Scientist: The target is an HPt domain-containing protein from Bacteroidota.

Target sequence: MTPTSHHIDLTYLKNMSGENNELIIEMINIYKAQIPEFIEIMKKGVDDTDWEALASIAHKAKSSVAIMGISYLSEALKEMEVRAKAKTDLETIIMYVADFERICLQSIVELDEAVKNLK

Starting nanobody, numbered sequentially like the target: QVKLQESGGGLVQPGGSLRLSCASSVPQRDRYNLGWYRQAPGKQRELVAGINYGKGPRYADSVKGRFTISRDDAKNTVFLQMNSLTTEDTAVYYCNAFLLAADDFELYWGQGTQVTVSS

This is the structural model for those sequences.
């Protein structure tokens, strides 16, 4: 049974915010605004085989997904950064970029639902 | 470059006290959350104490009345005073900082300091 994916875990966000809903919503909105740009940068990095751009964006995006508790992407971005710094294994990086796009877009739906319960 | 560095851990007998310090090279901002987390072997990392911007200190129920979190902005240092220690407090203690900017956020963890409470 997997009709609804669940990727987020808001435990850290709630802990660090002191369960301040205004702050939690603000952080979710920042995340949601970042994601389209991150996807664009990743896809361009793959298209251009731009190892430095790929390493940089993997490093930057890691904090964003970690705060939202998306454990799989935290690990995938760590592995992506390692490979990009080593300038190797572009096919695996392409798979991580695809996972990033798919899971982050799904997480936005999950976060929108979570925000309804905070208002 | 070092962002957060814990010190002050060690071996102490039950009933004893320790004071943990976290030296920060992270830029301070008005929207700056600080925390101490701990992880015992085989357990998940848990919040011990936090200072959230706009709110006073928070504590896990298991440490209330025994632990005090504080900070010295002039020294860029966060402290955790731990009194009346028990064997249940044995863990690696991690310093955590979270900074919120207008369009981004930054997350920092220290490397941890071991606290061992043993007879």
């Amino acid at each position: 049974m997997t009709p609804t994916s669940h990727h987020i875990d808001l435990t850290y966000l709630k802990n660090m915010s002191g369960e301040n809903n205004e702050l939690i919503i603000e952080m979710i909105n920042i995340y949601k605004a970042q994601i389209p740009e991150f996807i664009e940068i990743m896809k361009k990095g793959v298209d251009d085989t731009d190892w430095e751009a790929l390493a940089s964006i993997a490093h930057k995006a890691k904090s964003s997904v970690a705060i939202m508790g998306i454990s799989y992407l935290s690990e995938a971005l760590k592995e992506m950064e390692v490979r990009a710094k080593a300038k190797t294994d572009l096919e695996t990086i392409i798979m991580y970029v695809a996972d990033f796009e798919r899971i982050c877009l799904q997480s936005i739906v999950e976060l929108d639902e979570a925000v309804k319960n905070l208002k | 470059q070092v962002k957060l560095q814990e010190s002050g851990g060690g071996l102490v007998q039950p009933g004893g006290s320790l004071r943990l310090s976290c030296a920060s090279s992270v830029p301070q901002r008005d929207r700056y959350n600080l925390g101490w987390y701990r992880q015992a072997p085989g357990k998940q990392r848990e919040l011990v104490a936090g200072i959230n911007y706009g709110k006073g200190p928070r504590y896990a129920d298991s440490v209330k009345g025994r632990f005090t979190i504080s900070r010295d902005d002039a020294k860029n240092t966060v402290f955790l005073q731990m009194n009346s220690l028990t064997t249940e407090d044995t863990a690696v203690y991690y310093c955590n900082a979270f900074l919120l900017a207008a369009d981004d956020f930054e997350l920092y963890w220290g490397q941890g300091t071991q606290v061992t409470v043993s007879s």

Colleague: Every structure and binding effect here is a model's prediction, with nothing measured.

Scientist: Binder N33, in CDR1, rests against target M16. Does N33→A improve binding?

Colleague: Yes, predicted binding improves, and this becomes the current lead. Alanine keeps the M16 contact, and a small nonpolar side chain probably suits methionine better than a polar amide does.

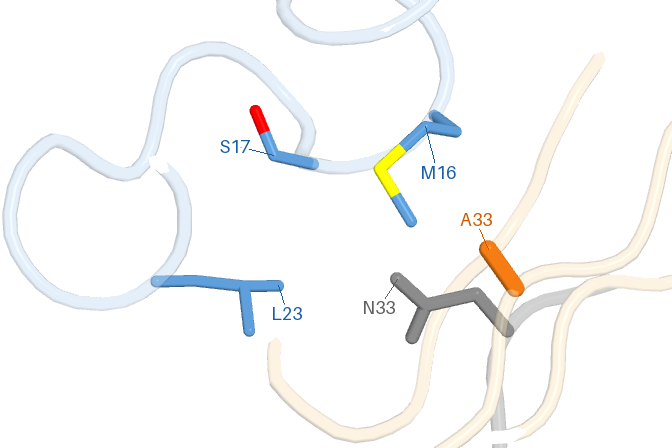
N33→A near target M16, S17 and L23, with the old side chain gray, the new one orange and target residues blue. Here and below, any dashes link polar atoms that lie close in one sampled model; the text follows the consensus of the predictions, so the two can differ.

Scientist: In CDR1, R31 forms a salt bridge with target E26. Would swapping the current lead for R31→T be an improvement?

Colleague: No, it's a lateral change in the model, so the lead stays. Threonine makes no lasting contact, and binder L107 leaves target I67. New packing may compensate, with binder Y32 against target M16 and L23, and binder L100 against M27.

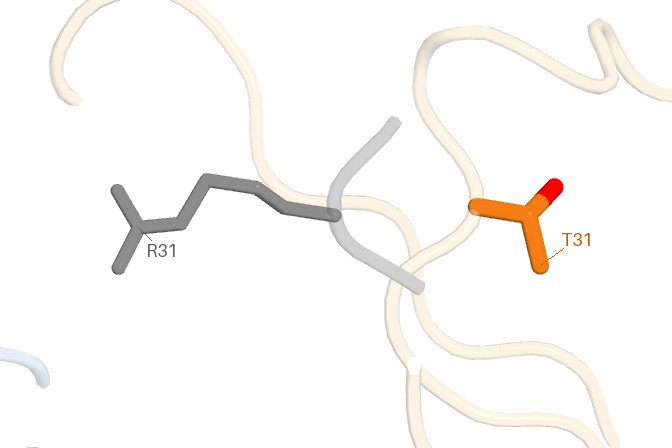
R31→T, with the old binder overlaid on the new pose and no target residue close enough to draw.

Scientist: F98 in CDR3 lies against target M16, M27 and I67. Should F98→L count as a gain-of-binding mutation?

Colleague: No, predicted binding is about level, and F98 stays. Leucine holds M27 and I67 but loses M16. Binder Y37 picks up M16, while Y53 and K55 reach target L23 and N20, perhaps offsetting the loss.

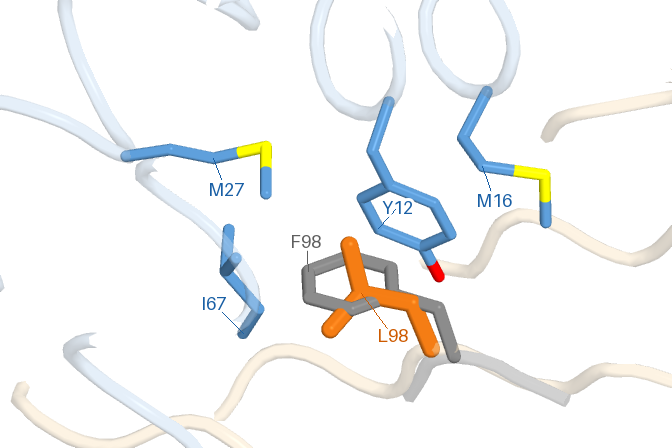
F98→L with target Y12, M16, M27 and I67.

Scientist: F105, also in CDR3, touches target M27, I30, S64 and I67. Would you expect F105→S to help engagement?

Colleague: No, it should hinder it. Serine hydrogen-bonds to target Q34 and S64 but abandons the hydrophobic residues, and the R31 salt bridge goes too. Polar bonds seem a poor substitute for the ring's packing.

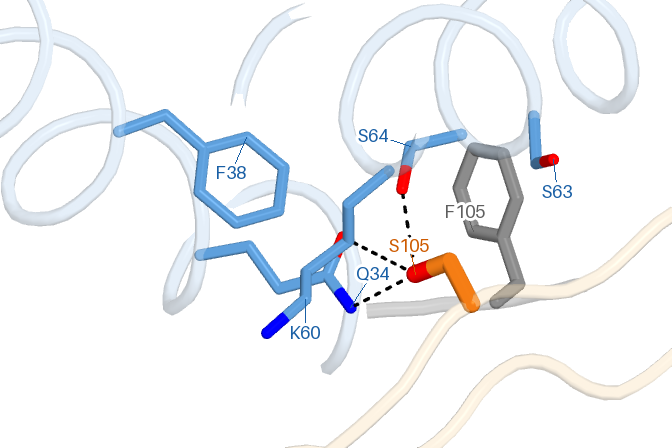
F105→S near target Q34, K60 and S64, with the old binder overlaid on the new pose.

Scientist: Back at R31, the partner of target E26, what is the binding consequence of R31→H?

Colleague: Sharply reduced binding is predicted. Histidine finds no stable partner. Threonine also lost the salt bridge, so that alone can't explain the drop. The difference may be that no compensating packing appears here.

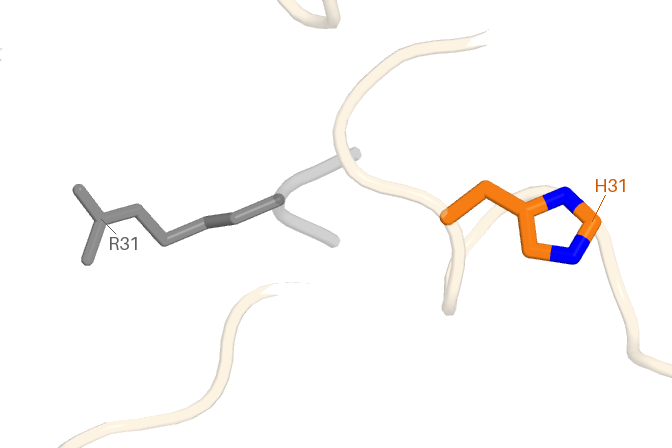
R31→H, with the old binder overlaid on the new pose and no target residue close enough to draw.

Scientist: D104 in CDR3 hydrogen-bonds to target Q34. Is the D104→N candidate going to bind worse?

Colleague: No, better in the model, and it becomes the current lead. Asparagine only grazes Q34 and K60, while binder L100 gains target I30. Removing a charge may let the loop settle more comfortably, though the contacts give no clear cause.

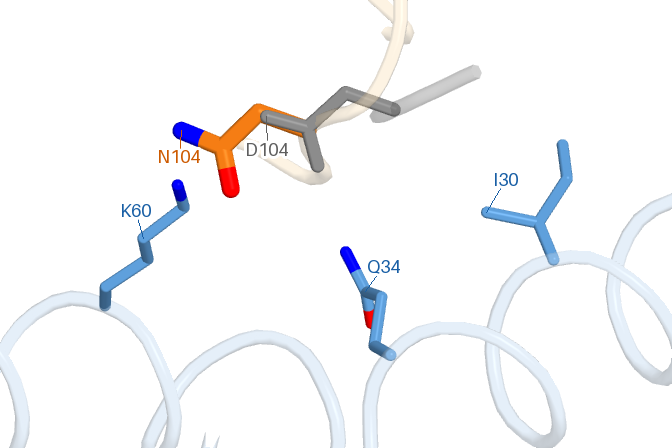
D104→N with target I30, Q34 and K60.

Scientist: In this lead, F98 still touches target M16, M27 and I67. Does F98→L improve binding now?

Colleague: No, this time predicted binding worsens. Leucine again loses M16, but now binder L100 also leaves I30, and the backbone of binder D103 loses its hydrogen bond to target Q34. A mutation's cost evidently can depend on the rest of the loop.

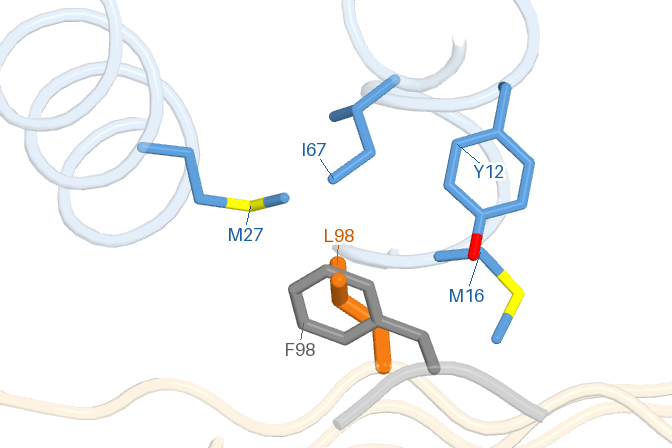
F98→L in the current lead, with target Y12, M16, M27 and I67.

Scientist: L107 in CDR3 leans on target Y12. Would L107→S make a better lead?

Colleague: No, it's a large predicted setback. Serine hydrogen-bonds to Y12 and touches both it and I67, but the L100–I30 and D103–Q34 contacts vanish. Leucine's nonpolar bulk probably covers the tyrosine better and supports the loop.

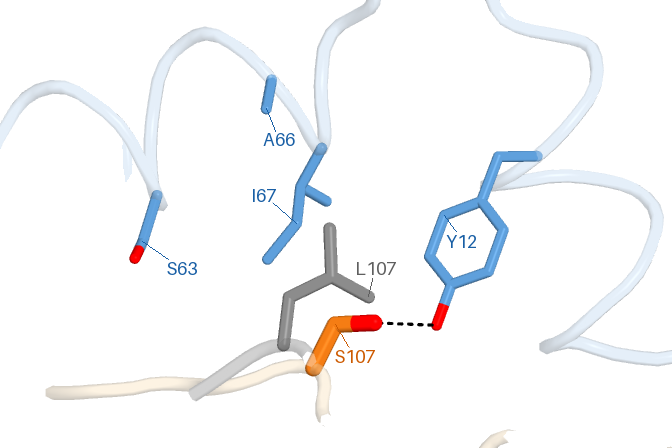
L107→S with target Y12, S63, A66 and I67.

Scientist: Its neighbor E106 has no persistent target contact. Should E106→A be considered a gain?

Colleague: No, it loses heavily in predicted binding. Alanine makes no contact either, so the interface doesn't explain this. Glutamate might help through loop shape or overall charge.

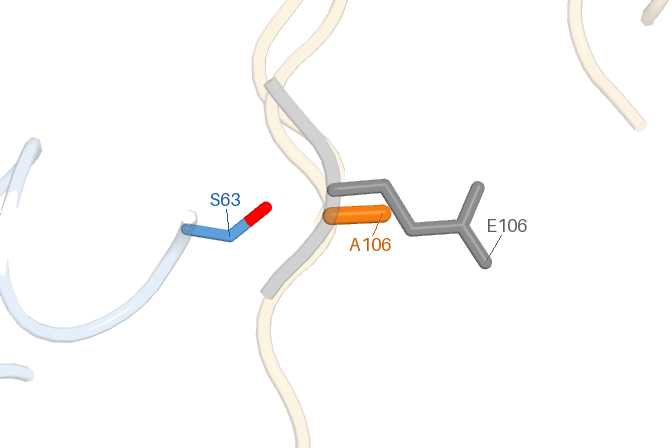
E106→A near target S63.

Scientist: Take N52→H with E106→Y. N52, in CDR2, hydrogen-bonds to the backbone of target M16 and S17, while E106 has no partner. Would you expect the pair to help?

Colleague: No, it should hinder engagement. Histidine trades those bonds for packing against S17 and L23, and tyrosine stays unengaged. The lost bonds could matter, but so could the lost glutamate.

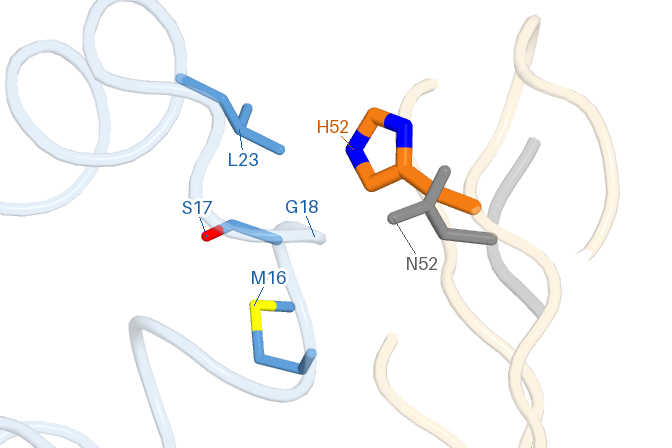
N52→H with target M16, S17, G18 and L23.

Scientist: R58 in CDR2 bonds to the backbone of target N15 and touches G18. F105 now contacts target M27, I30, Y31, S64 and I67. What follows from R58→P with F105→W?

Colleague: Greatly reduced binding, by prediction. Proline, which can't donate a hydrogen bond, just brushes N15. Tryptophan loses M27 and Y31, and binder N52, L100 and D103 each lose a contact. Proline may distort CDR2, or the larger ring may fit poorly.

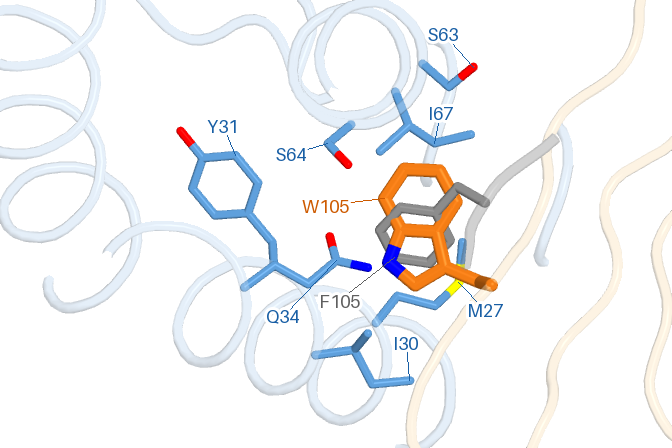
F105→W with target M27, I30, Y31, S64 and I67.

Scientist: D103 bonds to target Q34 through its backbone, and F105 sits in that same patch. Will D103→N with F105→Y bind worse?

Colleague: Yes, far worse in the model. Asparagine only skims I30 and Q34, and tyrosine loses M27 and Y31, as tryptophan did. The site may not accommodate an added hydroxyl, but neither mutation can be blamed alone.

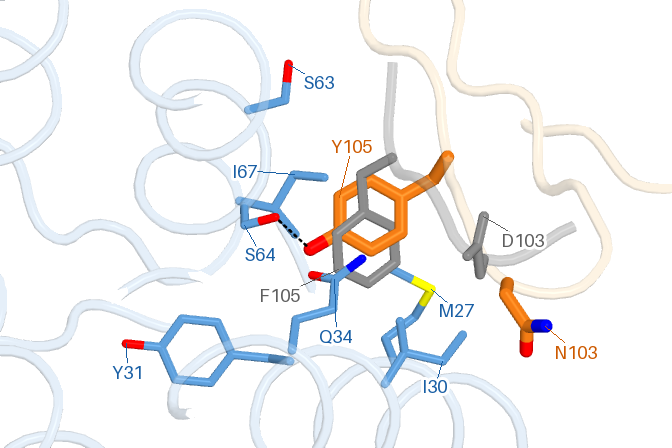
D103→N and F105→Y with target M27, I30, Y31, Q34, S64 and I67.

Scientist: Binder A33 sits against target M16. Does A33→I improve binding?

Colleague: No, predicted binding declines. Isoleucine still touches M16, but binder N52 loses its bond to that residue's backbone, and the L100–I30 and D103–Q34 contacts go. A branched side chain probably crowds this spot.

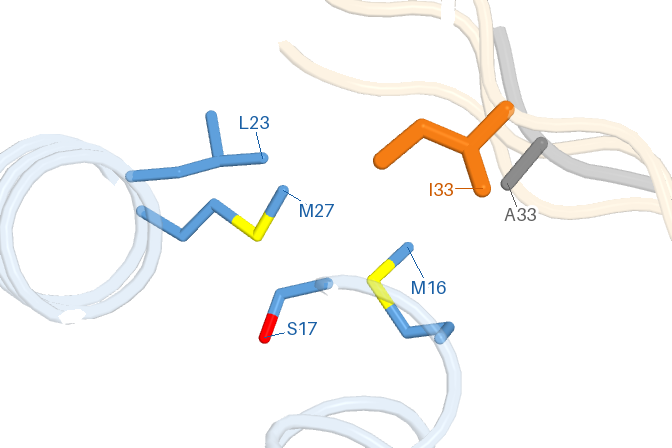
A33→I with target M16, S17, L23 and M27.

Scientist: In CDR3, N96 rests on target Y12 and hydrogen-bonds to it, while F98 covers M16, M27 and I67. Would N96→L with F98→L improve on the current lead?

Colleague: No, it's a major predicted setback, and the binder's placement is too uncertain to read contacts. F98→L alone cost less, which suggests N96 matters, at least alongside leucine 98. Leucine couldn't make its bond to Y12.

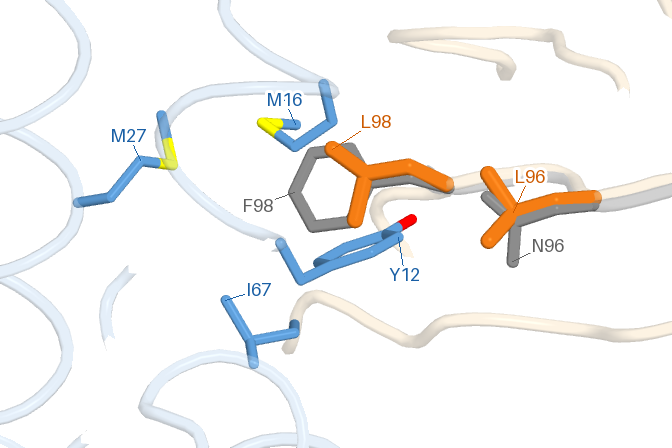
N96→L and F98→L overlaid on the earlier design's pose, with target Y12, M16, M27 and I67.

Scientist: What about F105→I alone, replacing the ring that meets target M27, I30, Y31, S64 and I67? Is that a gain?

Colleague: No, the computed loss is large. Isoleucine keeps M27, I30 and I67 but misses Y31 and S64, although binder N52 gains target L23. Hydrophobicity alone seems insufficient, and the ring's flat shape and reach probably count.

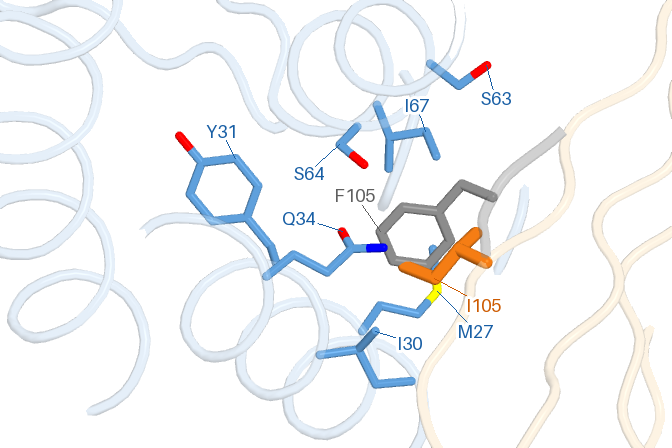
F105→I with target M27, I30, Y31, S64 and I67.

Scientist: Consider Y32→F with R58→N. Y32, in CDR1, has no regular target contact, and R58 engages the N15 backbone and G18. Would you expect these to help?

Colleague: Yes, they should help, and both enter the current lead. Phenylalanine stays off the target, and asparagine keeps G18 without the N15 bond. Binder N52 gains target L23, and Y53 hydrogen-bonds to E26. CDR2 may be seating better, though the credit can't be divided between the mutations.

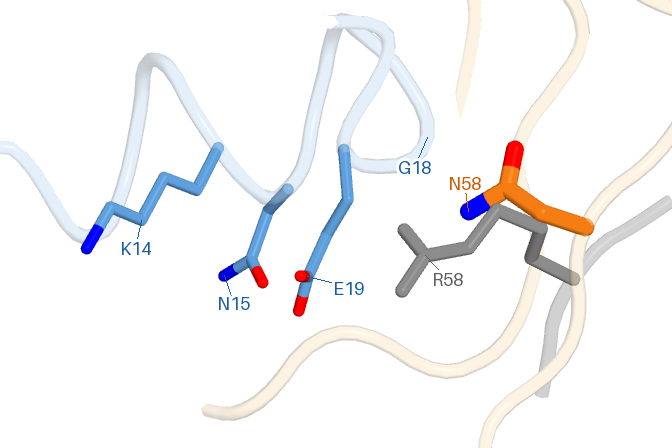
R58→N with target K14, N15, G18 and E19.

Scientist: Neither L34 in CDR1 nor G56 in CDR2 keeps a target contact. How does L34→M with G56→R affect binding?

Colleague: Predicted binding falls steeply. Methionine makes no contact, and arginine only brushes target G18. Binder N104 gains a bond to Q34, but N52 loses its bonds to the target backbone and Y37 leaves N15. Replacing glycine may reshape the loop, or methionine may disturb the binder's core.

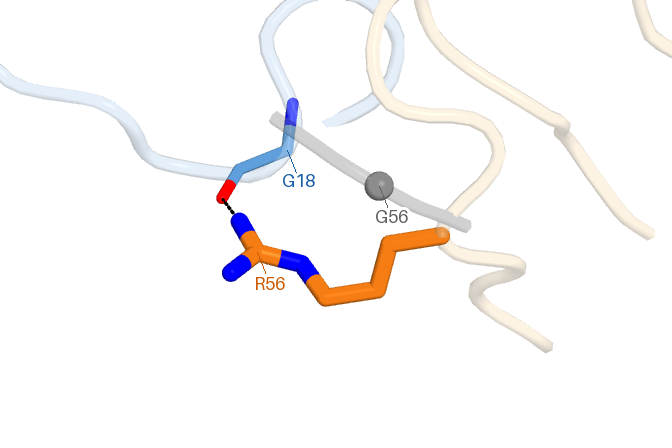
G56→R near target G18.

Scientist: Returning to A33, beside target M16, is A33→D going to bind worse?

Colleague: Yes, much worse in the model. Aspartate still touches M16, but the binder's Y37–N15, N52–L23 and Y53–E26 contacts disappear. Burying a charge against methionine is probably costly, in keeping with alanine's advantage over asparagine.

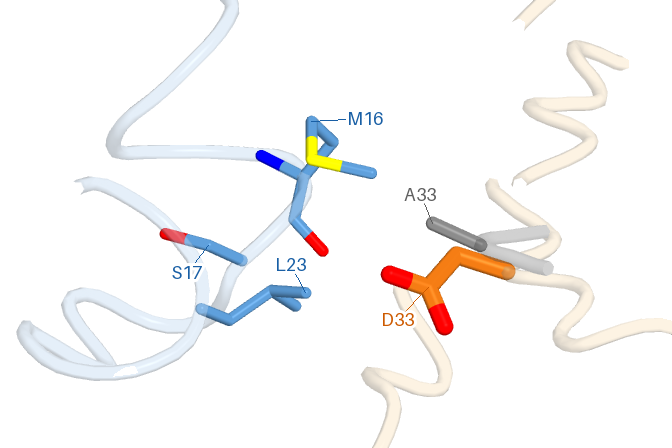
A33→D with target M16, S17 and L23.

Scientist: Y53 in CDR2 touches target L23 and bonds to E26, and F105 still spans M27, I30, Y31, S64 and I67. Does Y53→K with F105→I improve binding?

Colleague: No, predicted binding is far poorer. Lysine merely grazes target N20, forming no salt bridge with E26. Isoleucine loses S64, and contacts shift around N15, M16 and G18. F105→I was already very costly in the previous lead, so lysine's share is unclear.

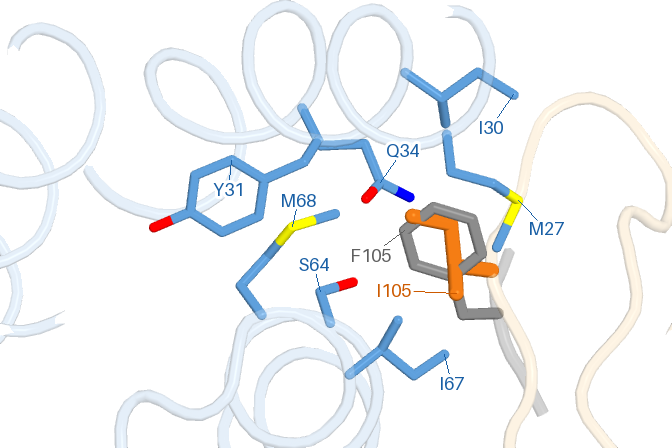
F105→I with target M27, I30, Y31, S64 and I67.

Scientist: Which design is best overall?

Colleague: The one carrying Y32→F, N33→A, R58→N and D104→N. It is predicted to bind far better than the start, with a confidently modelled interface.

Its sequence: QVKLQESGGGLVQPGGSLRLSCASSVPQRDRFALGWYRQAPGKQRELVAGINYGKGPNYADSVKGRFTISRDDAKNTVFLQMNSLTTEDTAVYYCNAFLLAADNFELYWGQGTQVTVSS

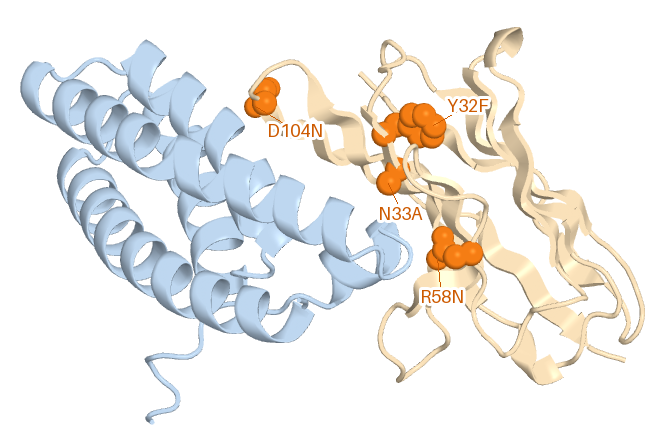
The whole final complex, with the target pale blue, the binder pale orange and side chains that differ from the start as orange spheres.

Scientist: So what does this target want from a binder?

Colleague: The predictions favor CDR3 phenylalanines against its largely hydrophobic helical face. F105 covers target M27, I30, Y31, S64 and I67, and every candidate replacing it fares worse. F98 covers M16, M27 and I67, with leucine at best neutral. Target Y12 appears to want nonpolar cover from L107 and a hydrogen bond from N96, with framework Y37 and W109 alongside.

Beside target M16, binder position 33 does best small and nonpolar. In CDR2, N52 bonds to the backbone of M16 and S17, and Y53 meets L23 and E26, though neither is varied alone. R31 also pairs with E26, but threonine is tolerated there. Neutral asparagine is favored over aspartate at 104, while F32 and N58 are supported only as a pair.

The predictions argue against bulk or negative charge at 33, histidine at 31, and trading hydrophobic packing for serine's hydrogen bonds at 105 or 107. They also favor keeping E106, so a residue without target contacts isn't necessarily free to change.